# Fitting a nanobody to a cold-shock protein

How does a binder cover a surface that is both oily and charged? This site on a cold-shock protein from Rhodobacterales sets exposed aromatic rings among lysines, arginines and a few acidic residues. Shielding rings from water is generally favorable, while burying a charge without a partner is costly.

The target sequence is: MANGTVKWFNPGKGFGFIQPENGRKDVFLHISALERAGLSQIDDGQKVTFEIETGRDGRESAKDLELA

The starting nanobody is: EVQLVESGGGVVQPGGSLRLSCAASGFAISTLLLYWYRQAAGIERELIASIDTEGYKLYVDSVKGRFTISRDNSENTMYLQMNSLRAEDTGLYYCTAVQLIQKGDSWEPKEYWGQGTLVTVSS

The two are predicted to dock like this:
Amino acid sequence: MANGTVKWFNPGKGFGFIQPENGRKDVFLHISALERAGLSQIDDGQKVTFEIETGRDGRESAKDLELA
Amino acid sequence: EVQLVESGGGVVQPGGSLRLSCAASGFAISTLLLYWYRQAAGIERELIASIDTEGYKLYVDSVKGRFTISRDNSENTMYLQMNSLRAEDTGLYYCTAVQLIQKGDSWEPKEYWGQGTLVTVSS
Repeated sequence: MANGTVKWFNPGKGFGFIQPENGRKDVFLHISALERAGLSQIDDGQKVTFEIETGRDGRESAKDLELA
Repeated sequence: EVQLVESGGGVVQPGGSLRLSCAASGFAISTLLLYWYRQAAGIERELIASIDTEGYKLYVDSVKGRFTISRDNSENTMYLQMNSLRAEDTGLYYCTAVQLIQKGDSWEPKEYWGQGTLVTVSS
């Protein structure tokens, strides 16, 4: 489980990024993670908890998203 | 240099089915965020379905249960299976892709659009 703050999210494009609390790499946030959490959008600056999943291109993505 | 080409549109009666294809060239579809949009006359383009790089699929409520997004990485092609079509589904259907380009610890998006394929649902 990781903690972070939504850096930005574009609902029209369906993705954004989270800045993790310990601060290095941005974590990708796809709208599918919001839908699974019961959300249709999320504000910049919202604190969240999440699990990190690494994709084929090495990109870290948020999973099991919850508002903090 | 990156191109997206939609096909499979046509005229169909209400209740019918169509399968749209979006063939990509220039880079591997497996690394892209993929979307279907549609645009009816006089209305802004709307997102209707998406599939992420891990295969998670999303649909707007108006198409849930009727439309299925998928992709075939070996054919470098995304699909939209449209069933139980209604007159309200008439419009120009676009595929889009977002490439995320790594810049240090951040990612920057680059967006690509197809030309569109027309779907007409007419009784």

All structures and binding outcomes here are computational predictions, not measurements. Residues are numbered sequentially along each chain, not by an antibody scheme, and CDR1, CDR2 and CDR3 are the nanobody's binding loops. Each mutant is made from, and compared with, the working design, meaning the best one so far.

## 1. S30D

Binder S30, in CDR1, has no steady contact with the target. Would ordering S30D give me a better binder than I have now?

No, the prediction is an equivalent binder, so the change is not kept. The aspartate finds no lasting partner either, which probably explains the tie.

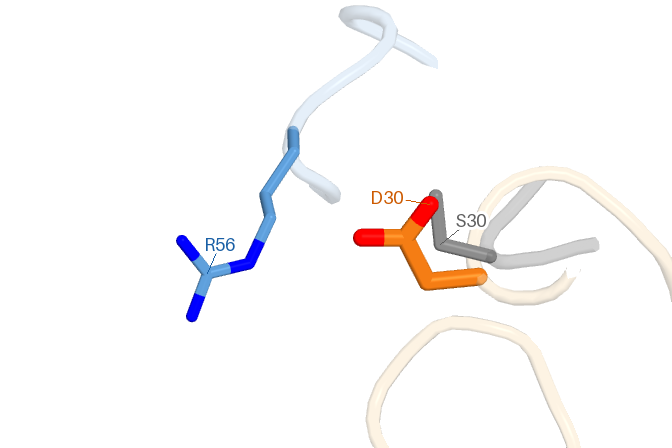
S30D is shown with target R56, with the old side chain gray, the new one orange and the target blue. These views use one predicted model apiece and draw its polar contacts as dashes; the description keeps to bonds found in a majority of the models.

## 2. S106D

Binder S106, in CDR3, hydrogen-bonds to target K7 and D26. Does S106D weaken binding?

No, predicted binding looks unaffected, and serine stays. The aspartate forms a salt bridge with target K7 but sits near the negative D26, so attraction and repulsion may cancel. Added contacts from binder D52 and Y56 to target S32 and E35 bring no net gain.

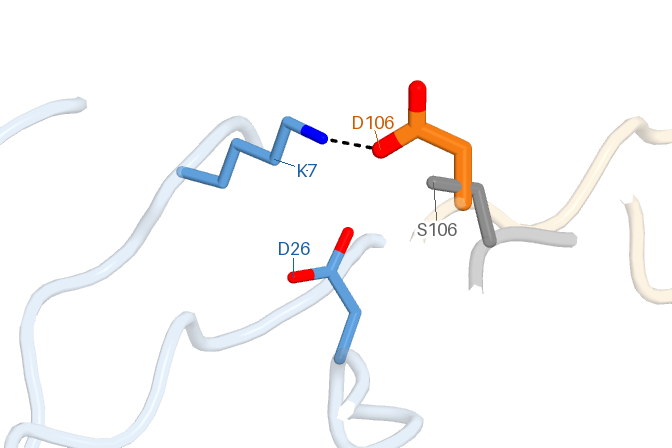
S106D is shown with target K7 and D26.

## 3. E111S

Binder E111, in CDR3, only grazes target K13. If the E111S mutant were made, would it lose grip on the target?

No, its modelled grip stays about the same, and the working design is unchanged. Serine makes no steady contact, suggesting that the glutamate contributes little here.

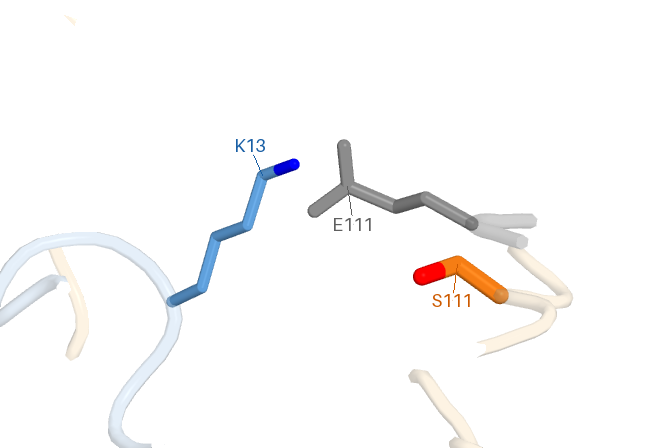
E111S is shown with target K13.

## 4. S50Y+D52S

In the binder's CDR2, S50 brushes target H30 and D52 rests against it. After S50Y+D52S, does the binder attach better than before?

No, it is predicted to attach less well, and the pair is dropped. The mutant cannot be placed reliably on the target, so its contacts are unknown. Crowding by tyrosine and loss of the aspartate are both possible causes.

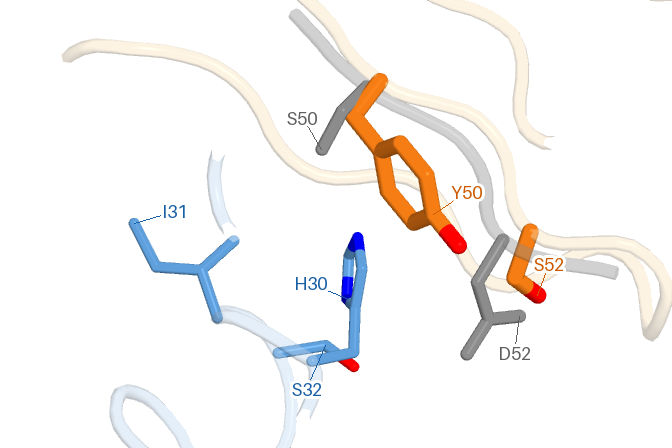
S50Y+D52S is shown with target H30, I31 and S32.

## 5. S30Y+D105Y

Binder S30 has no steady partner. D105, in CDR3, lies against target R24 and K25, forms a salt bridge with R24, and shares a backbone hydrogen bond with D26. Would ordering S30Y+D105Y give me a better binder?

No, an equivalent one is expected, and neither change is kept. Binder Y30 reaches target R56, while Y105 loses R24 but retains K25 and the backbone bond. A gain may offset a loss, or both may matter little.

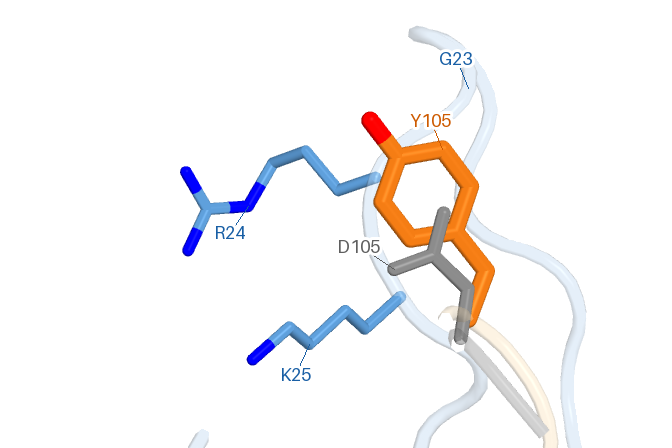
D105Y is shown with target G23, R24 and K25.

## 6. Y56G+E111Y

Binder Y56, in CDR2, leans on target R36, while binder E111 skims target K13. Does Y56G+E111Y weaken binding?

Yes, in the prediction it does, and the working design stands. No dependable arrangement of the complex emerges to explain why. Glycine removes a ring and may loosen the loop, but the new tyrosine at 111 could also be responsible.

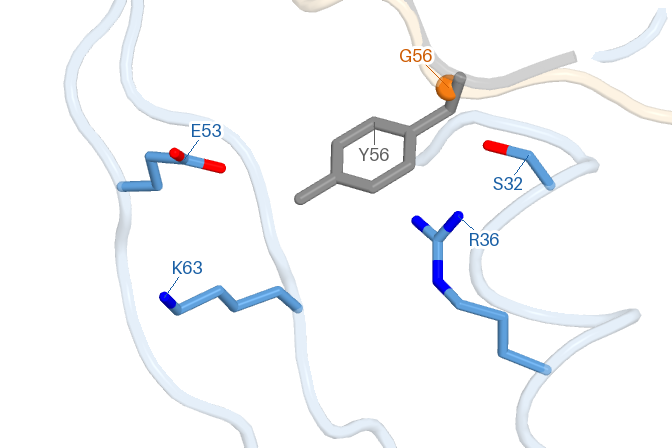
Y56G is shown with target S32, R36, E53 and K63.

## 7. V98D+D105N

In the binder's CDR3, V98 touches target F15, and D105 lies along target R24 to D26, pairing its charge with R24. If V98D+D105N were made, would it lose grip?

No, its predicted grip tightens greatly, and it becomes the working design. Binder D98 forms a salt bridge with target K13. N105 gives up the R24 salt bridge, keeps its other contacts and adds a hydrogen bond to the backbone of target G23.

The binder also shifts: its L47 meets target G12, and its Y56 meets H30 and I31. Meanwhile binder L33 leaves target F28, and Y35 loses its bond to the K13 backbone. Pairing the lysine is a plausible source of the gain, but neither change is tested alone.

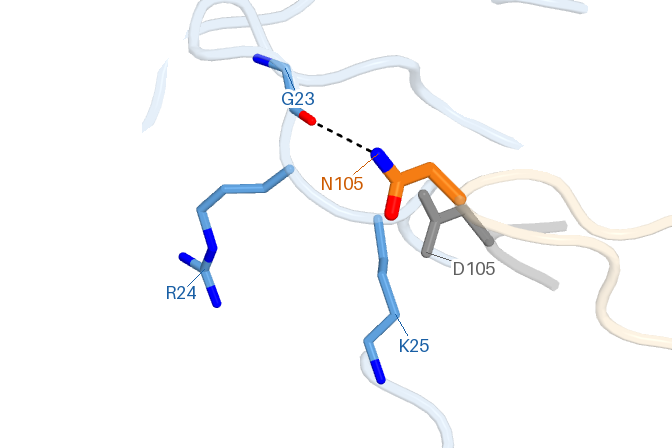
D105N is shown with target G23, R24 and K25.

## 8. L33F

Binder L33, in CDR1, now rests on target F15 alone. Could you say whether the binder attaches better after L33F?

Yes, it is predicted to attach better, and F33 joins the working design. Phenylalanine contacts both target F15 and F28. Its broad ring probably spans this aromatic patch more fully than leucine can in the shifted position.

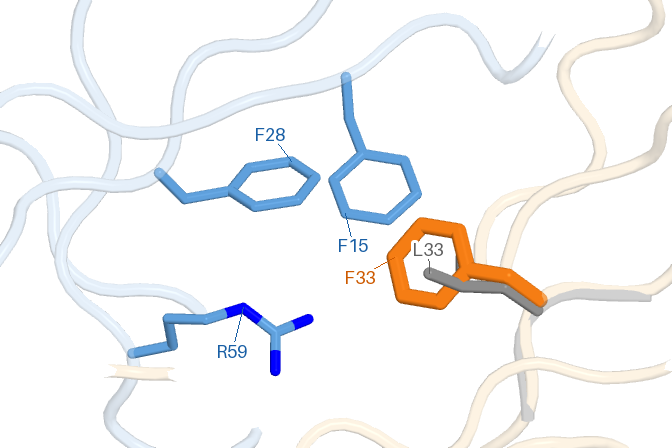
L33F is shown with target F15, F28 and R59.

## 9. D98V+W107Y

Binder D98 pairs with target K13, and W107, also in CDR3, lies against target F17 and R59. Would ordering D98V+W107Y give me a better binder than I have now?

No, the prediction is a far worse binder, so both changes are discarded. Y107 keeps the same partners, but V98 only grazes target K13 and F15. Binder S50 loses its hydrogen bond to the target G12 backbone, although binder Y35, Y37 and E111 gain bonds to K13. Losing the D98 salt bridge is a likely cost, and the smaller ring at 107 may add to it.

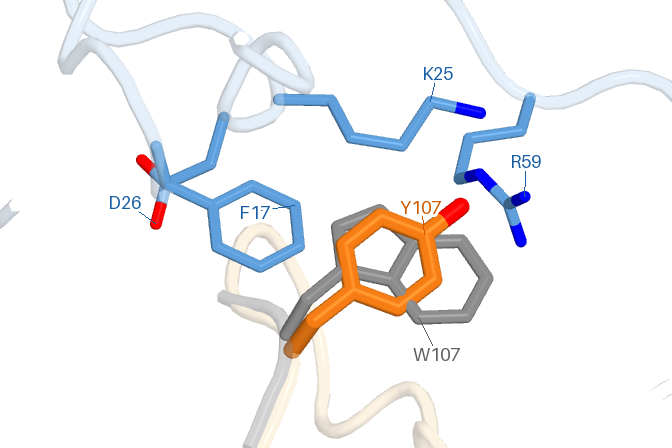
W107Y is shown with target F17, K25, D26 and R59.

## 10. D52F+E54Q

In the binder's CDR2, D52 hydrogen-bonds to target H30, and E54 forms a salt bridge with target R56. Does D52F+E54Q weaken binding?

Yes, computed binding falls sharply, and the pair is rejected. F52 touches target K13, G14, F15 and H30, while Q54 has no steady partner. Wider contact apparently cannot replace the lost polar bonds, though the blame cannot be divided between the changes.

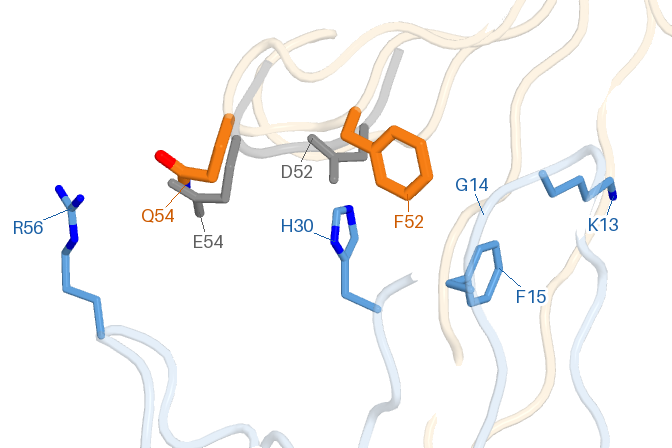
D52F+E54Q is shown with target K13, G14, F15, H30 and R56.

## 11. L100Q

Binder L100, in CDR3, nestles among target F15, F17, F28 and R59. If L100Q were made, would it lose grip on the target?

Yes, its modelled grip loosens greatly, so leucine stays. Glutamine retains only F15, and binder P109 loses contact with target W8. A polar amide is probably a poor fit among rings that offer it no good hydrogen-bond partner.

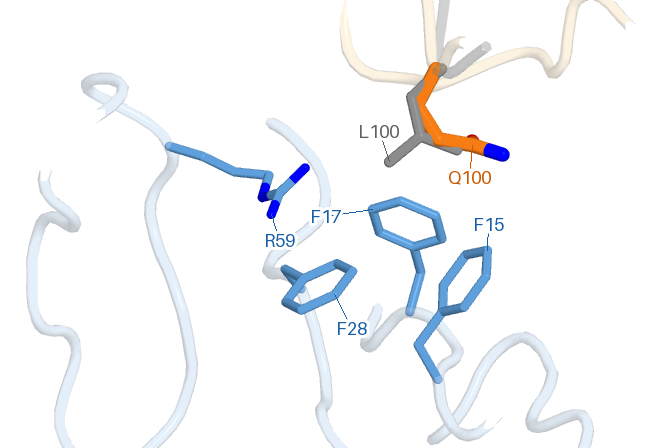
L100Q is shown with target F15, F17, F28 and R59.

## 12. Y56M+D98R

Binder Y56 now lies against target H30 and I31 and hydrogen-bonds to E35, while binder D98 pairs with target K13. After Y56M+D98R, does the binder attach better?

No, it is predicted to attach far less well, and neither change is kept. Its placement is too uncertain to read contacts from. Arginine could repel target K13, and methionine lacks the hydroxyl for bonding to E35, so either may contribute.

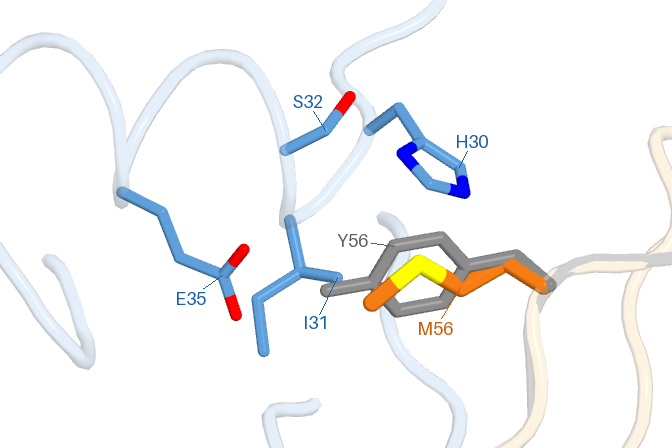
Y56M is shown with target H30, I31, S32 and E35, with the mutant laid onto the earlier design's pose.

## 13. L58F

Binder L58, in CDR2, sits against target I31. Would ordering L58F give me a better binder?

No, a far worse one is expected, and leucine remains. F58 touches target I31 and E35, but contacts rearrange elsewhere. Binder F33 and T53 gain target R59, while F33 loses F15, and binder S50 and D52 lose their hydrogen bonds to target G12 and H30. The larger ring seems to push the binder out of its favored seat.

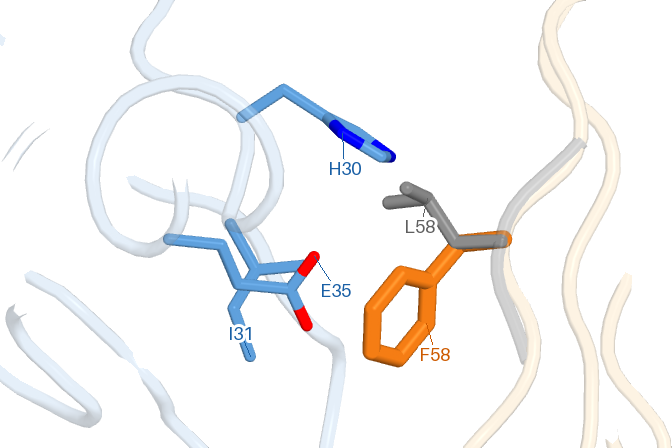
L58F is shown with target H30, I31 and E35, with the old binder laid onto the new pose.

## 14. N105L

Binder N105 touches target R24 and K25 and hydrogen-bonds to the backbones of G23 and D26. Does N105L weaken binding?

No, predicted binding looks unaffected, and asparagine is retained. Leucine loses G23 and R24 but keeps K25 and the backbone bond to D26. Every residue tried here preserves those contacts, which suggests that the backbone matters more than the particular side chain.

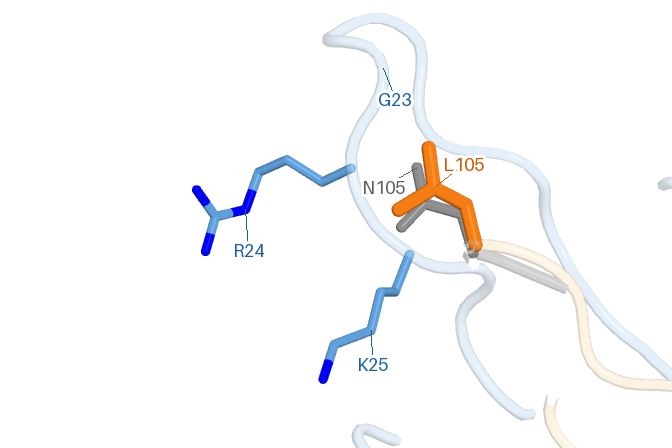
N105L is shown with target G23, R24 and K25.

## 15. L58V+Q102L

Binder L58 contacts target I31, and Q102, in CDR3, just reaches target K25. If L58V+Q102L were made, would it lose grip?

No, its computed grip stays about the same, and the working design stands. V58 touches target G12 instead, and L102 settles against K25. Binder S106 gains a hydrogen bond to target D26, while binder E54 loses its salt bridge with R56. Position 58 seems to accept shrinking more readily than growth, though L102 could be masking a cost.

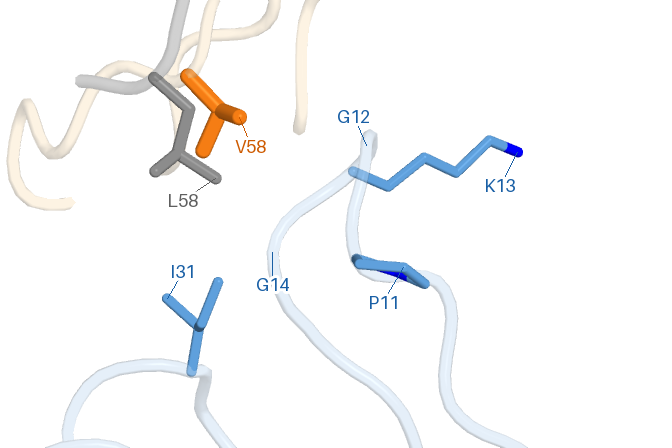
L58V is shown with target P11, G12, K13, G14 and I31.

## 16. Y35K

Binder Y35, in CDR1, lies alongside target K13. Could you say whether after Y35K the binder attaches better than before?

No, it is predicted to attach far less well, and tyrosine stays. K35 still touches K13, bringing like charges together. Binder S50 and Y56 lose their contacts with target G12 and I31, and gains elsewhere do not compensate. Repulsion is the likely cause, perhaps together with loss of the ring.

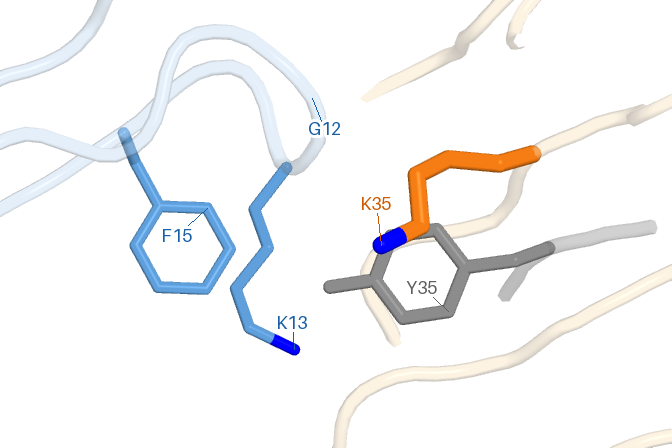
Y35K is shown with target G12, K13 and F15.

## 17. E54D

Binder E54 forms a salt bridge with target R56. Would ordering E54D give me a better binder than I have now?

No, the prediction is an equivalent binder, so glutamate stays. The shorter aspartate keeps the salt bridge, probably because the flexible arginine can reach either acid.

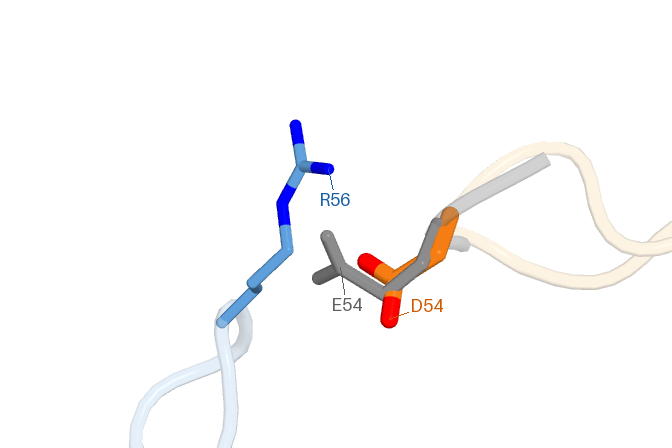
E54D is shown with target R56.

## Which design comes out best?

The best design carries L33F+V98D+D105N. It is predicted to bind far better than the starting nanobody, with moderate confidence in the modelled interface.

Its sequence is: EVQLVESGGGVVQPGGSLRLSCAASGFAISTLFLYWYRQAAGIERELIASIDTEGYKLYVDSVKGRFTISRDNSENTMYLQMNSLRAEDTGLYYCTADQLIQKGNSWEPKEYWGQGTLVTVSS

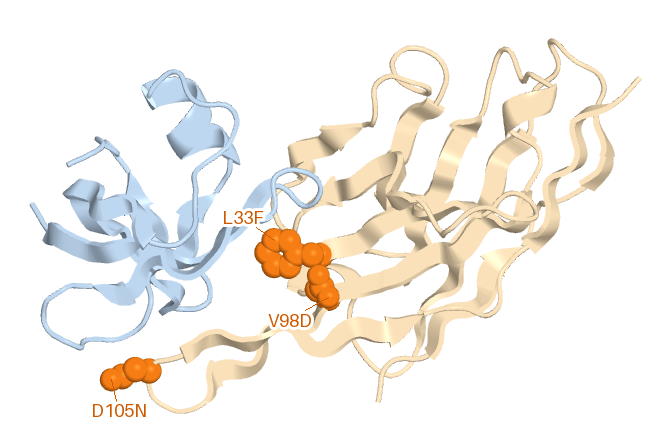
The final complex is shown with the target pale blue, the binder pale orange and the side chains of L33F+V98D+D105N as orange spheres.

## What does this target want from a binder?

The predictions favor hydrophobic cover for target F15, F17 and F28. Single changes support phenylalanine at binder position 33 and leucine at 100. Binder W107 adds to that cover, though its share is not isolated.

Around target K13, they favor an acid at binder position 98 and tyrosine at 35, with the caveat that 98 only ever changes alongside another position. A salt bridge from binder E111 to K13 seems no remedy for other losses, since it appears in several far worse mutants.

In CDR2, the favored design keeps S50 and D52 for hydrogen bonds to target G12 and H30, Y56 against target H30, I31 and E35, and a modest aliphatic side chain at 58. Either acid serves at 54. Binder positions 30, 105 and 106 tolerate the changes tried.

The predictions argue against a polar residue at 100, a positive charge beside target K13, a bulky ring at 58, and trading CDR2's polar bonds for bulk.